# Design review: a nanobody against a Paenibacillaceae DUF2642 protein

The starting design is a 119-residue nanobody (VHH), modelled against the strands of a DUF2642 domain-containing protein from Paenibacillaceae.

Target sequence: MITDEQLDLYRVESTFLRVIRDVNPTNDVRGIVVAWDDDSVLIRKKNRRVVKLSRHYVYQLYSEERPPEYMLPQEPVEPDGVSDDTE

Starting nanobody: EVQLVESGGGLVKPGGSLRLSCAASGFSISDELMFWFRQAPGKEREFVSAITADGDTVYADSVKGRFTISRDNAKNSLYLQMNSLRAEDTAVYYCVTDILRGGKWIDYWGQGTLVTVSS

Here is the predicted structure of the unmutated complex.
Amino acid sequence: MITDEQLDLYRVESTFLRVIRDVNPTNDVRGIVVAWDDDSVLIRKKNRRVVKLSRHYVYQLYSEERPPEYMLPQEPVEPDGVSDDTE
Amino acid sequence: EVQLVESGGGLVKPGGSLRLSCAASGFSISDELMFWFRQAPGKEREFVSAITADGDTVYADSVKGRFTISRDNAKNSLYLQMNSLRAEDTAVYYCVTDILRGGKWIDYWGQGTLVTVSS
């Protein structure tokens, strides 16, 4: 969970962040920190709207790549055993 | 001109309740992030609560469960319902907003209303 110290640094610097909610990048929120409490962070978006987000989401610099654990999986299709590969 | 005028402060015993009001003019509170801050004697200004244009709220831990921020868009007014008041809640309470002007976010503060919690 992001700390008060990091949130205050982001607020003071007006740092533009990506907030990652899940593996789907269309659910990301982008903006600057304007307030928070123990459970939530208020993010002001470029359109001036302020949204309340869980403090447990991932808060990162917008310029950083998404962490690997929040990329959509590209898993190979595994055979499920109904089709036997004869060797 | 942006103006914020707080009222409703006073003297109250511990465990009591007060409701603060903030009359806003020169802008619509329905469009803006609105705050309550407070400043106790000899201390820095302290965040109390905020409400977004969409109605989402946050509260400082010291007041969560006891204070409720709300607004009435038709009256262009912000409110803070304060219950279970404690001596540590004694402070001047400020209604605050920031508004984008000339590419800068400008903070507007009311004059404040004094809340004293004492036996």

Numbering runs sequentially along each chain and follows no antibody scheme. Binder L33, T52 and V58 cover a hydrophobic patch formed by target V34, L42 and V50, while binder F47 rests on target A35. Salt bridges join binder E32, D54, D98 and K64 to target R48, R49, R44 and D37, respectively.

Nothing here is measured: the structures are predicted, and each effect on binding is a computed judgment of the modelled interface. Every mutant is compared with its parent, the best design up to that point.

## 1. L100K

Binder L100, in CDR3, lies against target R48. With L100K, the binder should hold the target less avidly than the parent does. The lysine only grazes R48, probably because the two positive charges repel where leucine offered a neutral surface for the arginine to lie on. Leucine stays.

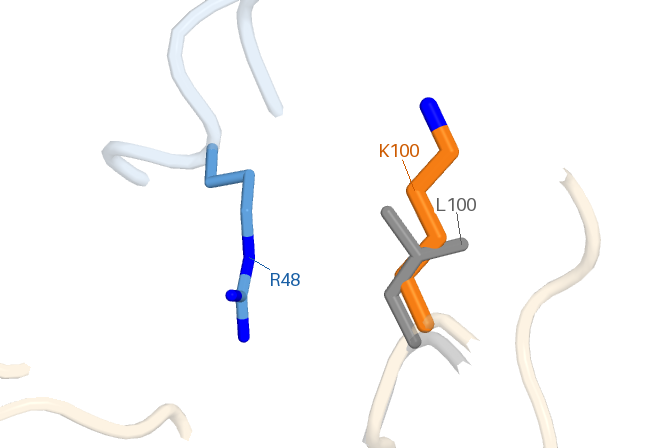
L100K beside target R48, with the old side chain gray, the new one orange and the target residue blue. Throughout, dashed lines are the polar contacts of just the one model drawn; only those that persist from model to model count as bonds in the text.

## 2. D56E

Next is D56E, which lengthens a CDR2 acid that rests against target K52. Predicted binding holds about level. Glutamate keeps both the contact and the negative charge, which suggests that the flexible lysine can accommodate either length of side chain. The parent keeps its aspartate.

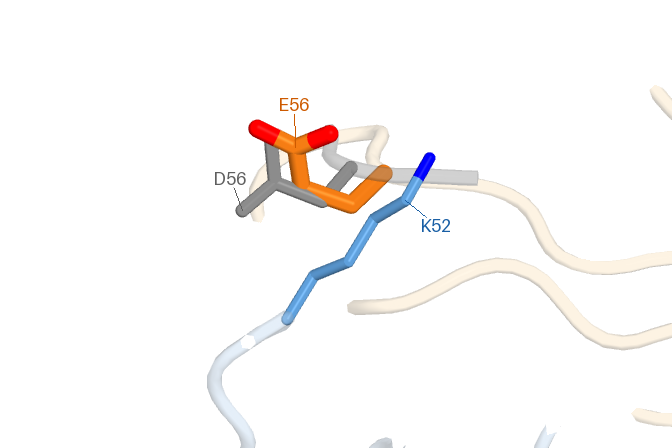
D56E beside target K52.

## 3. T52W

Binder T52, in CDR2, sits against target L42 and V50. The T52W mutant's modelled grip is far looser than the parent's, and the nanobody can no longer be placed on the target with confidence. A likely cause is that the indole ring needs much more room than threonine occupies. The change is dropped.

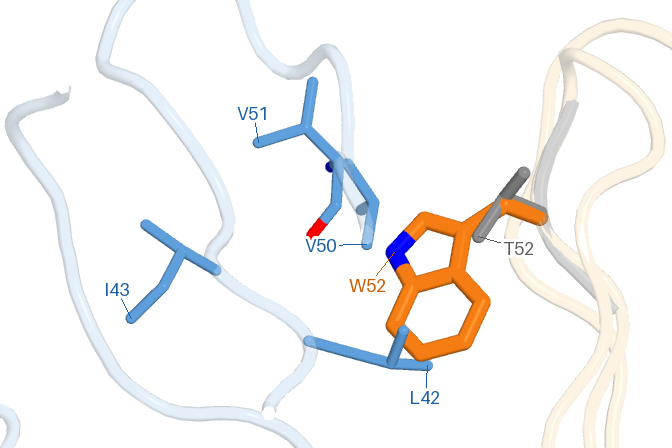
T52W laid onto the parent's pose, with target L42, I43, V50 and V51.

## 4. F35H

Binder F35, in CDR1, makes only glancing contact with target V34 and A35. The F35H binder is expected to bind less avidly than the parent. Histidine brushes the same residues, so the contacts do not explain the loss. A polar ring may suit this nonpolar edge less well, or give poorer support to its binder neighbors. Phenylalanine is retained.

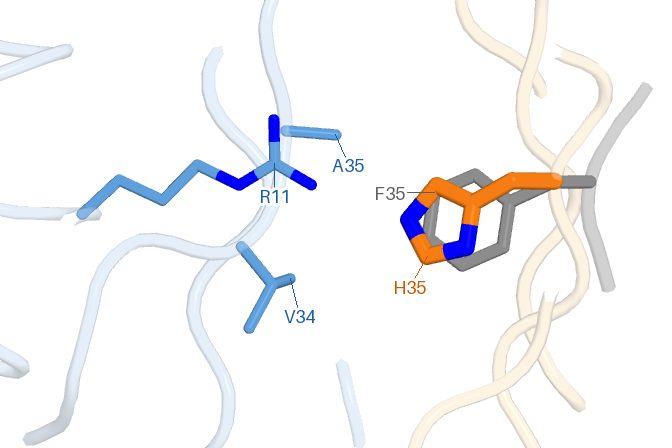
F35H near target R11, V34 and A35.

## 5. L33H

L33H puts a polar ring in place of the CDR1 leucine that nestles against target V34 and V50. Computed binding worsens sharply, and no reliable arrangement of the complex emerges. The two valines offer no side-chain hydrogen bonds to histidine, and its flat shape may also fit them poorly. The parent stands.

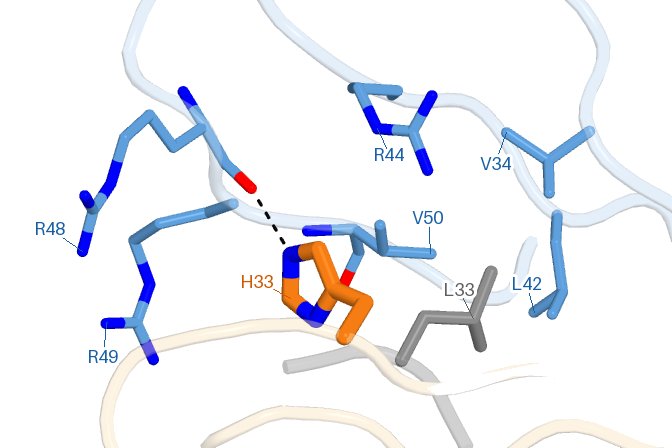
L33H among target V34, L42, R44 and V50.

## 6. L33F

L33F keeps the binder side chain facing target V34 and V50 hydrophobic, but makes it larger and aromatic. This mutant's predicted grip is much looser than the parent's, and its position on the target is uncertain. Hydrophobicity alone appears insufficient here, perhaps because a rigid ring cannot settle where a branched leucine does. The change is set aside.

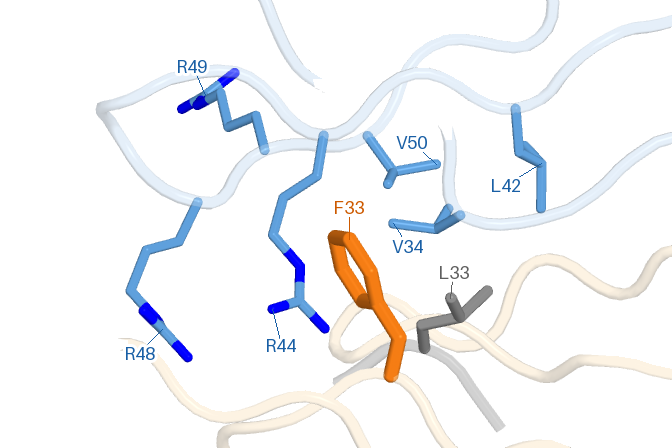
L33F with target V34, L42, R44 and V50.

## 7. L33M

L33M trades the same leucine, in contact with target V34 and V50, for a flexible, unbranched side chain of similar volume. This binder should bind far less avidly than the parent. The prediction gives no dependable docking to inspect. Since size and polarity change little, leucine's branched shape may be what matters, and it stays in place.

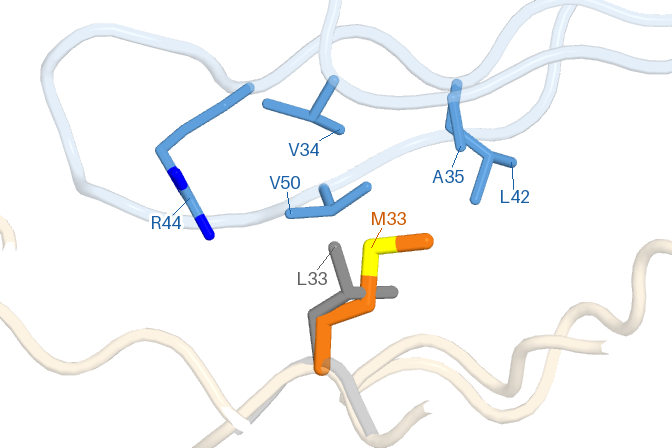
L33M overlaid on the parent's pose, with target V34, A35, L42, R44 and V50.

## 8. A50L

The change here is A50L, at a small CDR2 residue that just reaches target L42. Modelled binding deteriorates greatly, leaving the binder without a well-defined placement. A light contact need not mean spare room: leucine probably crowds the target or the surrounding binder side chains. Alanine is kept.

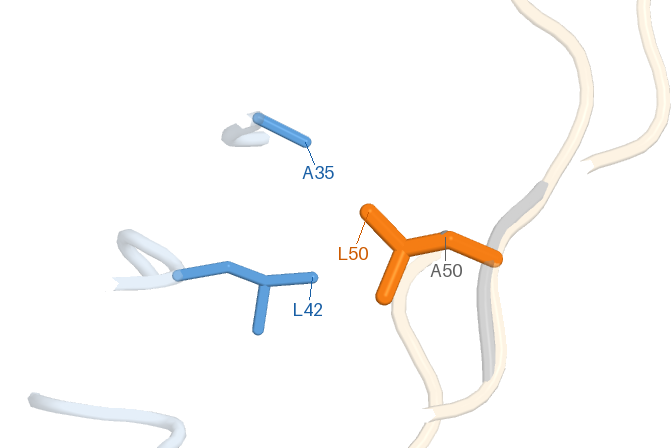
A50L laid onto the parent's pose, beside target A35 and L42.

## 9. T52F

T52F sets a phenyl ring where the binder's threonine meets target L42 and V50. The mutant's computed hold is far weaker than the parent's, with no trustworthy bound geometry. Phenylalanine suits those nonpolar partners chemically, so bulk is the likelier problem, as with tryptophan. The parent is unchanged.

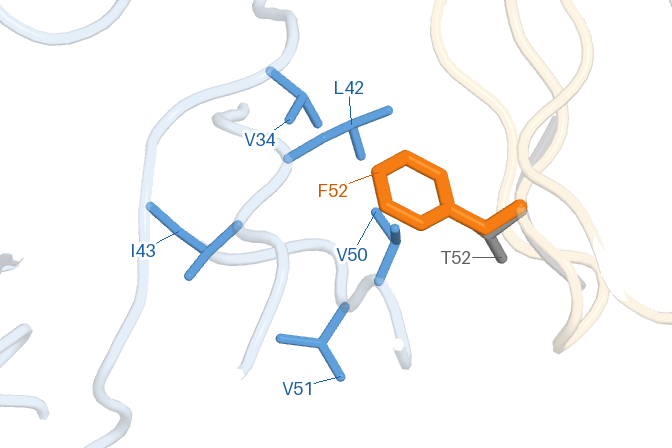
T52F superimposed on the parent's pose, with target V34, L42 and V50.

## 10. T52H

T52H offers target L42 and V50 a smaller, more polar ring in place of the threonine they touch. The resulting binder is predicted to bind much less avidly than the parent, and its orientation is again unresolved. Three chemically different rings fare alike, which points to a space too tight for them. Threonine remains.

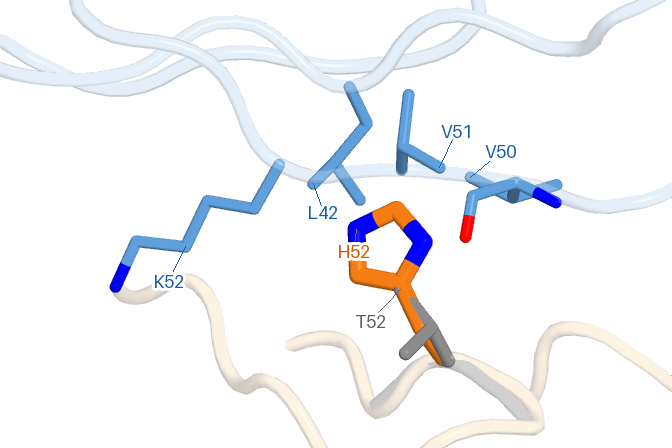
T52H laid onto the parent's pose, with target L42, V50, V51 and K52.

## 11. L33V

L33V shortens the binder side chain that spans target V34 and V50, keeping it branched and aliphatic. Predicted binding falls steeply. Valine still meets V50 but loses V34, which binder F35 now presses against without making up the loss. Taken with the other changes at this position, this suggests a need for both leucine's reach and its shape. The parent keeps L33.

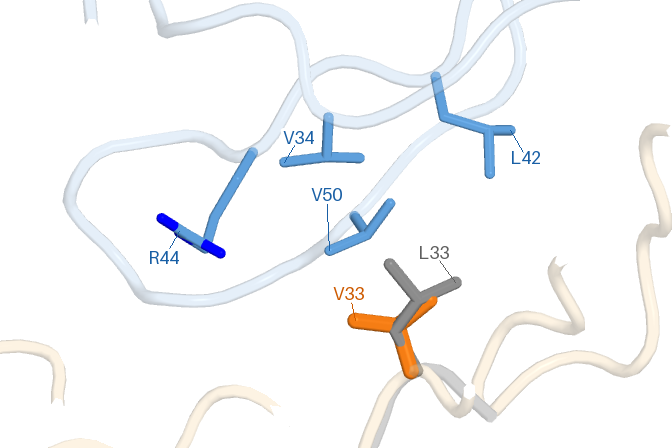
L33V with target V34, L42, R44 and V50.

## 12. D56T

D56T replaces the binder aspartate lying against target K52 with a neutral residue that branches close to the backbone. Its grip is expected to be far looser than the parent's, and the complex is too uncertain for contacts to be read. Because glutamate is tolerated, losing the negative charge beside the lysine is a plausible cause, though branching could contribute. Aspartate stays.

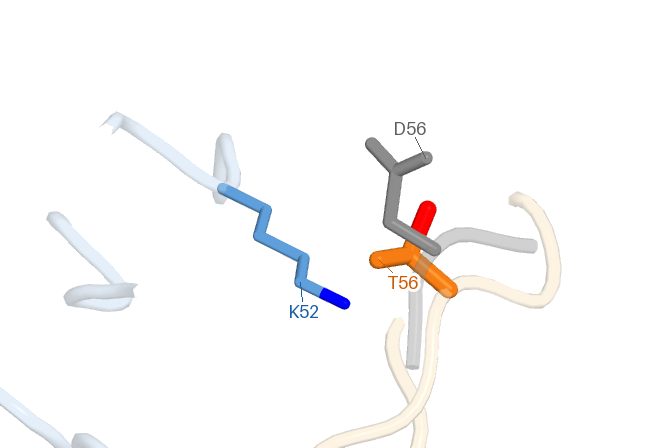
D56T beside target K52.

## 13. I99L

Binder I99, in CDR3, has no consistent contact with the target. With I99L, the binder should bind more avidly than the parent. Leucine makes no lasting contact either, so the gain has no direct explanation at the interface. Moving the branch point might help the loop position binder D98 and L100, which meet target arginines. I99L is carried forward.

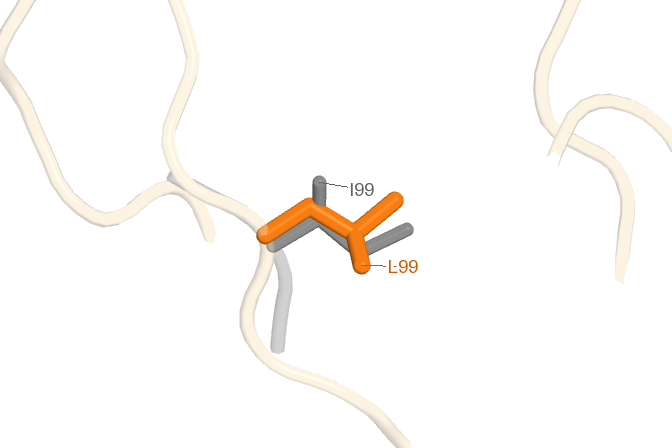
I99L, with no target residue close enough to show.

## 14. V58A

V58A, made on the I99L parent, trims a CDR2 valine that leans on target D37 and L42. Computed binding becomes much worse. Alanine keeps L42 but no longer reaches D37, while binder F35 closes against target V34. Removing two methyl groups probably leaves this part of the interface underfilled. Valine is retained.

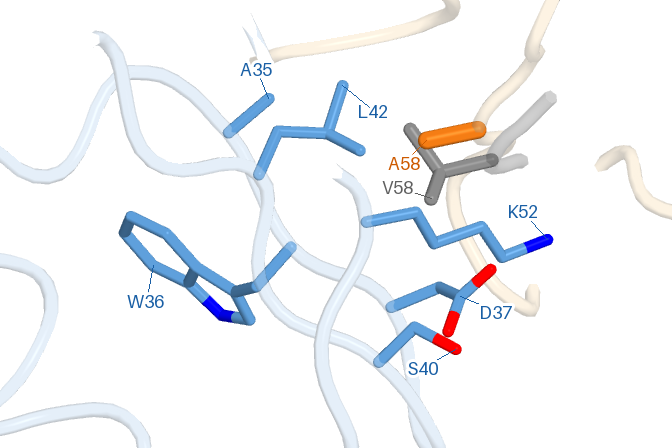
V58A with target W36, D37, S40 and L42.

## 15. K104E

K104E reverses the charge of a CDR3 residue that does not regularly touch the target. The mutant's predicted grip is tighter than the parent's. Glutamate also finds no stable partner, so direct contacts do not account for this. A more negative loop may be drawn at longer range toward target R44, R48 and R49. K104E joins I99L in the parent.

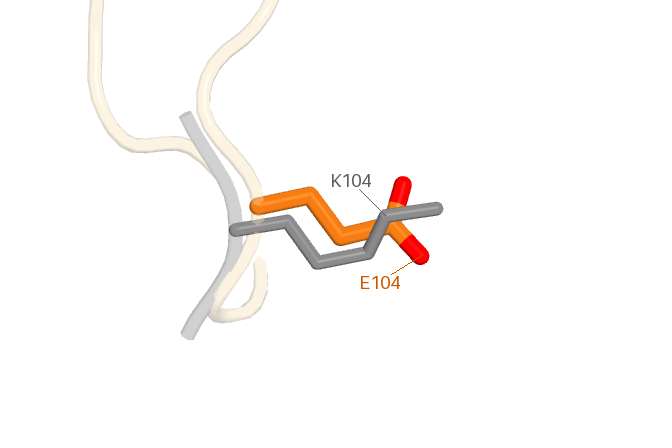
K104E, with no target residue within drawing distance.

## 16. L100Y

L100Y puts an aromatic side chain where the binder's leucine meets target R48. This binder should bind about as avidly as the parent. Tyrosine lies against the arginine too. Set beside the lysine result, this suggests that the position accepts sizeable neutral side chains of different shapes but disfavors positive charge. The parent keeps leucine.

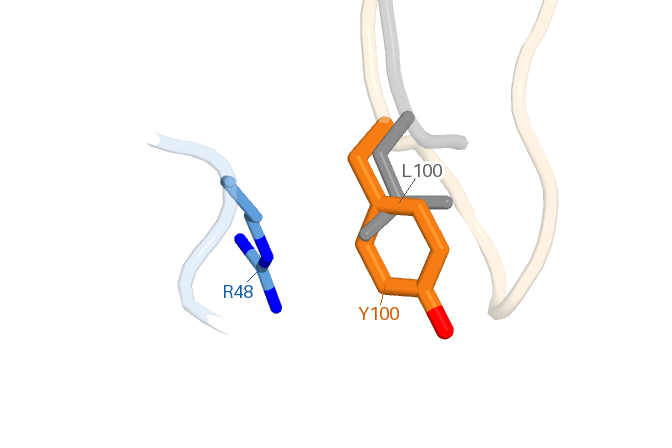
L100Y beside target R48.

## 17. D54S

D54S removes the CDR2 carboxylate that forms a salt bridge with target R49. Modelled binding worsens. Serine has no persistent contact with the target, and being short and uncharged it cannot replace the ion pair, whose loss is the simplest explanation. Aspartate is kept.

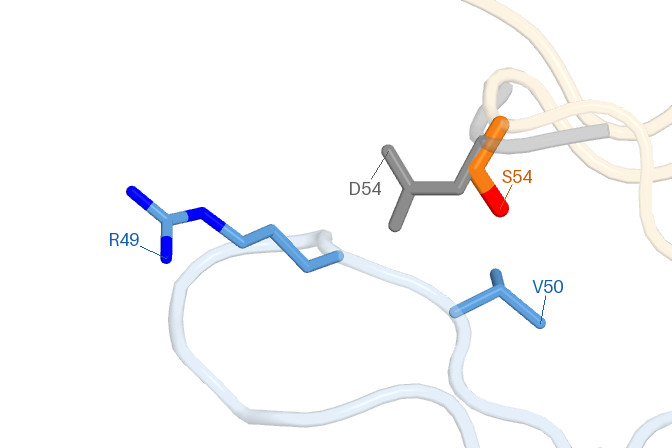
D54S near target R49 and V50.

## 18. G102N

G102N adds a polar side chain at a CDR3 glycine that has no sustained contact with the target. The mutant's computed grip is neither appreciably tighter nor looser than before. Asparagine does not engage the target either, and a new contact elsewhere, between binder D61 and target D38, brings no evident benefit. The loop seems to tolerate the change, but it is not carried forward.

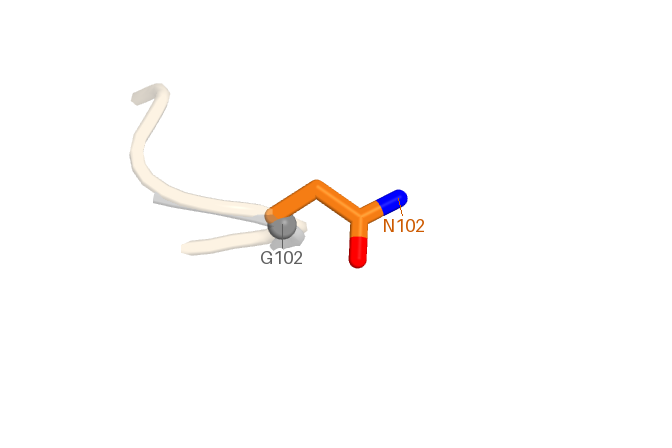
G102N, with no target residue near enough to appear.

## 19. Y59T

Binder Y59, in CDR2, only skims target D37. The Y59T binder is expected to bind more avidly than the parent. Residue 59 now forms a backbone hydrogen bond with D37, and neighboring binder V58 gains contact with target S40. Threonine is smaller and favors an extended backbone, so it may let this stretch lie closer to the target strand. Y59T is kept.

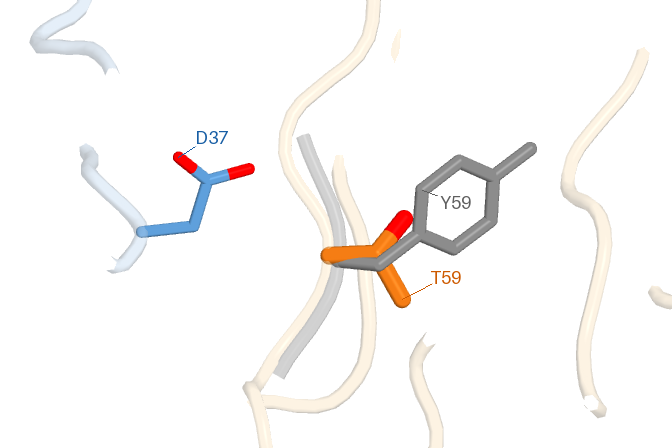
Y59T beside target D37.

## The best-ranked design

The best design of the series combines Y59T, I99L and K104E. It is predicted to bind far better than the start, and its interface is modelled with confidence.

Final nanobody: EVQLVESGGGLVKPGGSLRLSCAASGFSISDELMFWFRQAPGKEREFVSAITADGDTVTADSVKGRFTISRDNAKNSLYLQMNSLRAEDTAVYYCVTDLLRGGEWIDYWGQGTLVTVSS

The hydrophobic center persists, and binder K64 now forms salt bridges with target D38 and D39 as well as D37. The starting contacts of binder E32 with target R48 and of binder F47 with target A35 no longer feature. These shifts cannot be assigned to any one change.

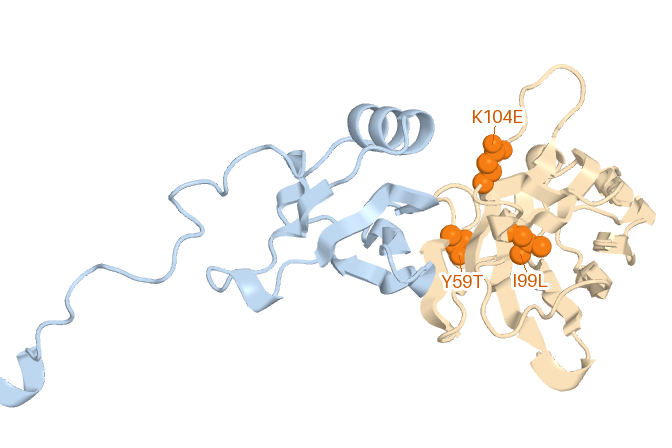
The final complex, with the target pale blue, the binder pale orange and the side chains changed by Y59T, I99L and K104E as orange spheres.

## What this target wants from a binder

The predictions favor a closely fitted, compact surface over target V34, L42 and V50. On the binder that means leucine at 33, alanine at 50, threonine at 52 and valine at 58. Rings at 52, leucine's bulk at 50 and trimming at 58 all carry large predicted costs, as does every replacement tried at 33, even methionine and valine. At the edge of this patch, phenylalanine is preferred to histidine at binder position 35.

Around the target's basic residues, the predictions favor acids: binder D54 opposite target R49, and aspartate or glutamate at binder position 56 beside target K52. Target R48 suits a large neutral partner at binder position 100, either leucine or tyrosine. Neutralizing 54 or 56, or placing lysine at 100, is best avoided. Binder D98 and W105 at target R44, binder K64 at the target's acidic D37 to D39 stretch, and the backbone hydrogen bond from binder T57 to target K52 also support the modelled interface, though no mutant tests them.

The predictions also favor threonine at binder position 59, hydrogen-bonded to target D37, along with leucine at 99 and glutamate at 104. Those two CDR3 residues appear to act indirectly, so positions just outside the contact surface deserve attention while the center is left intact.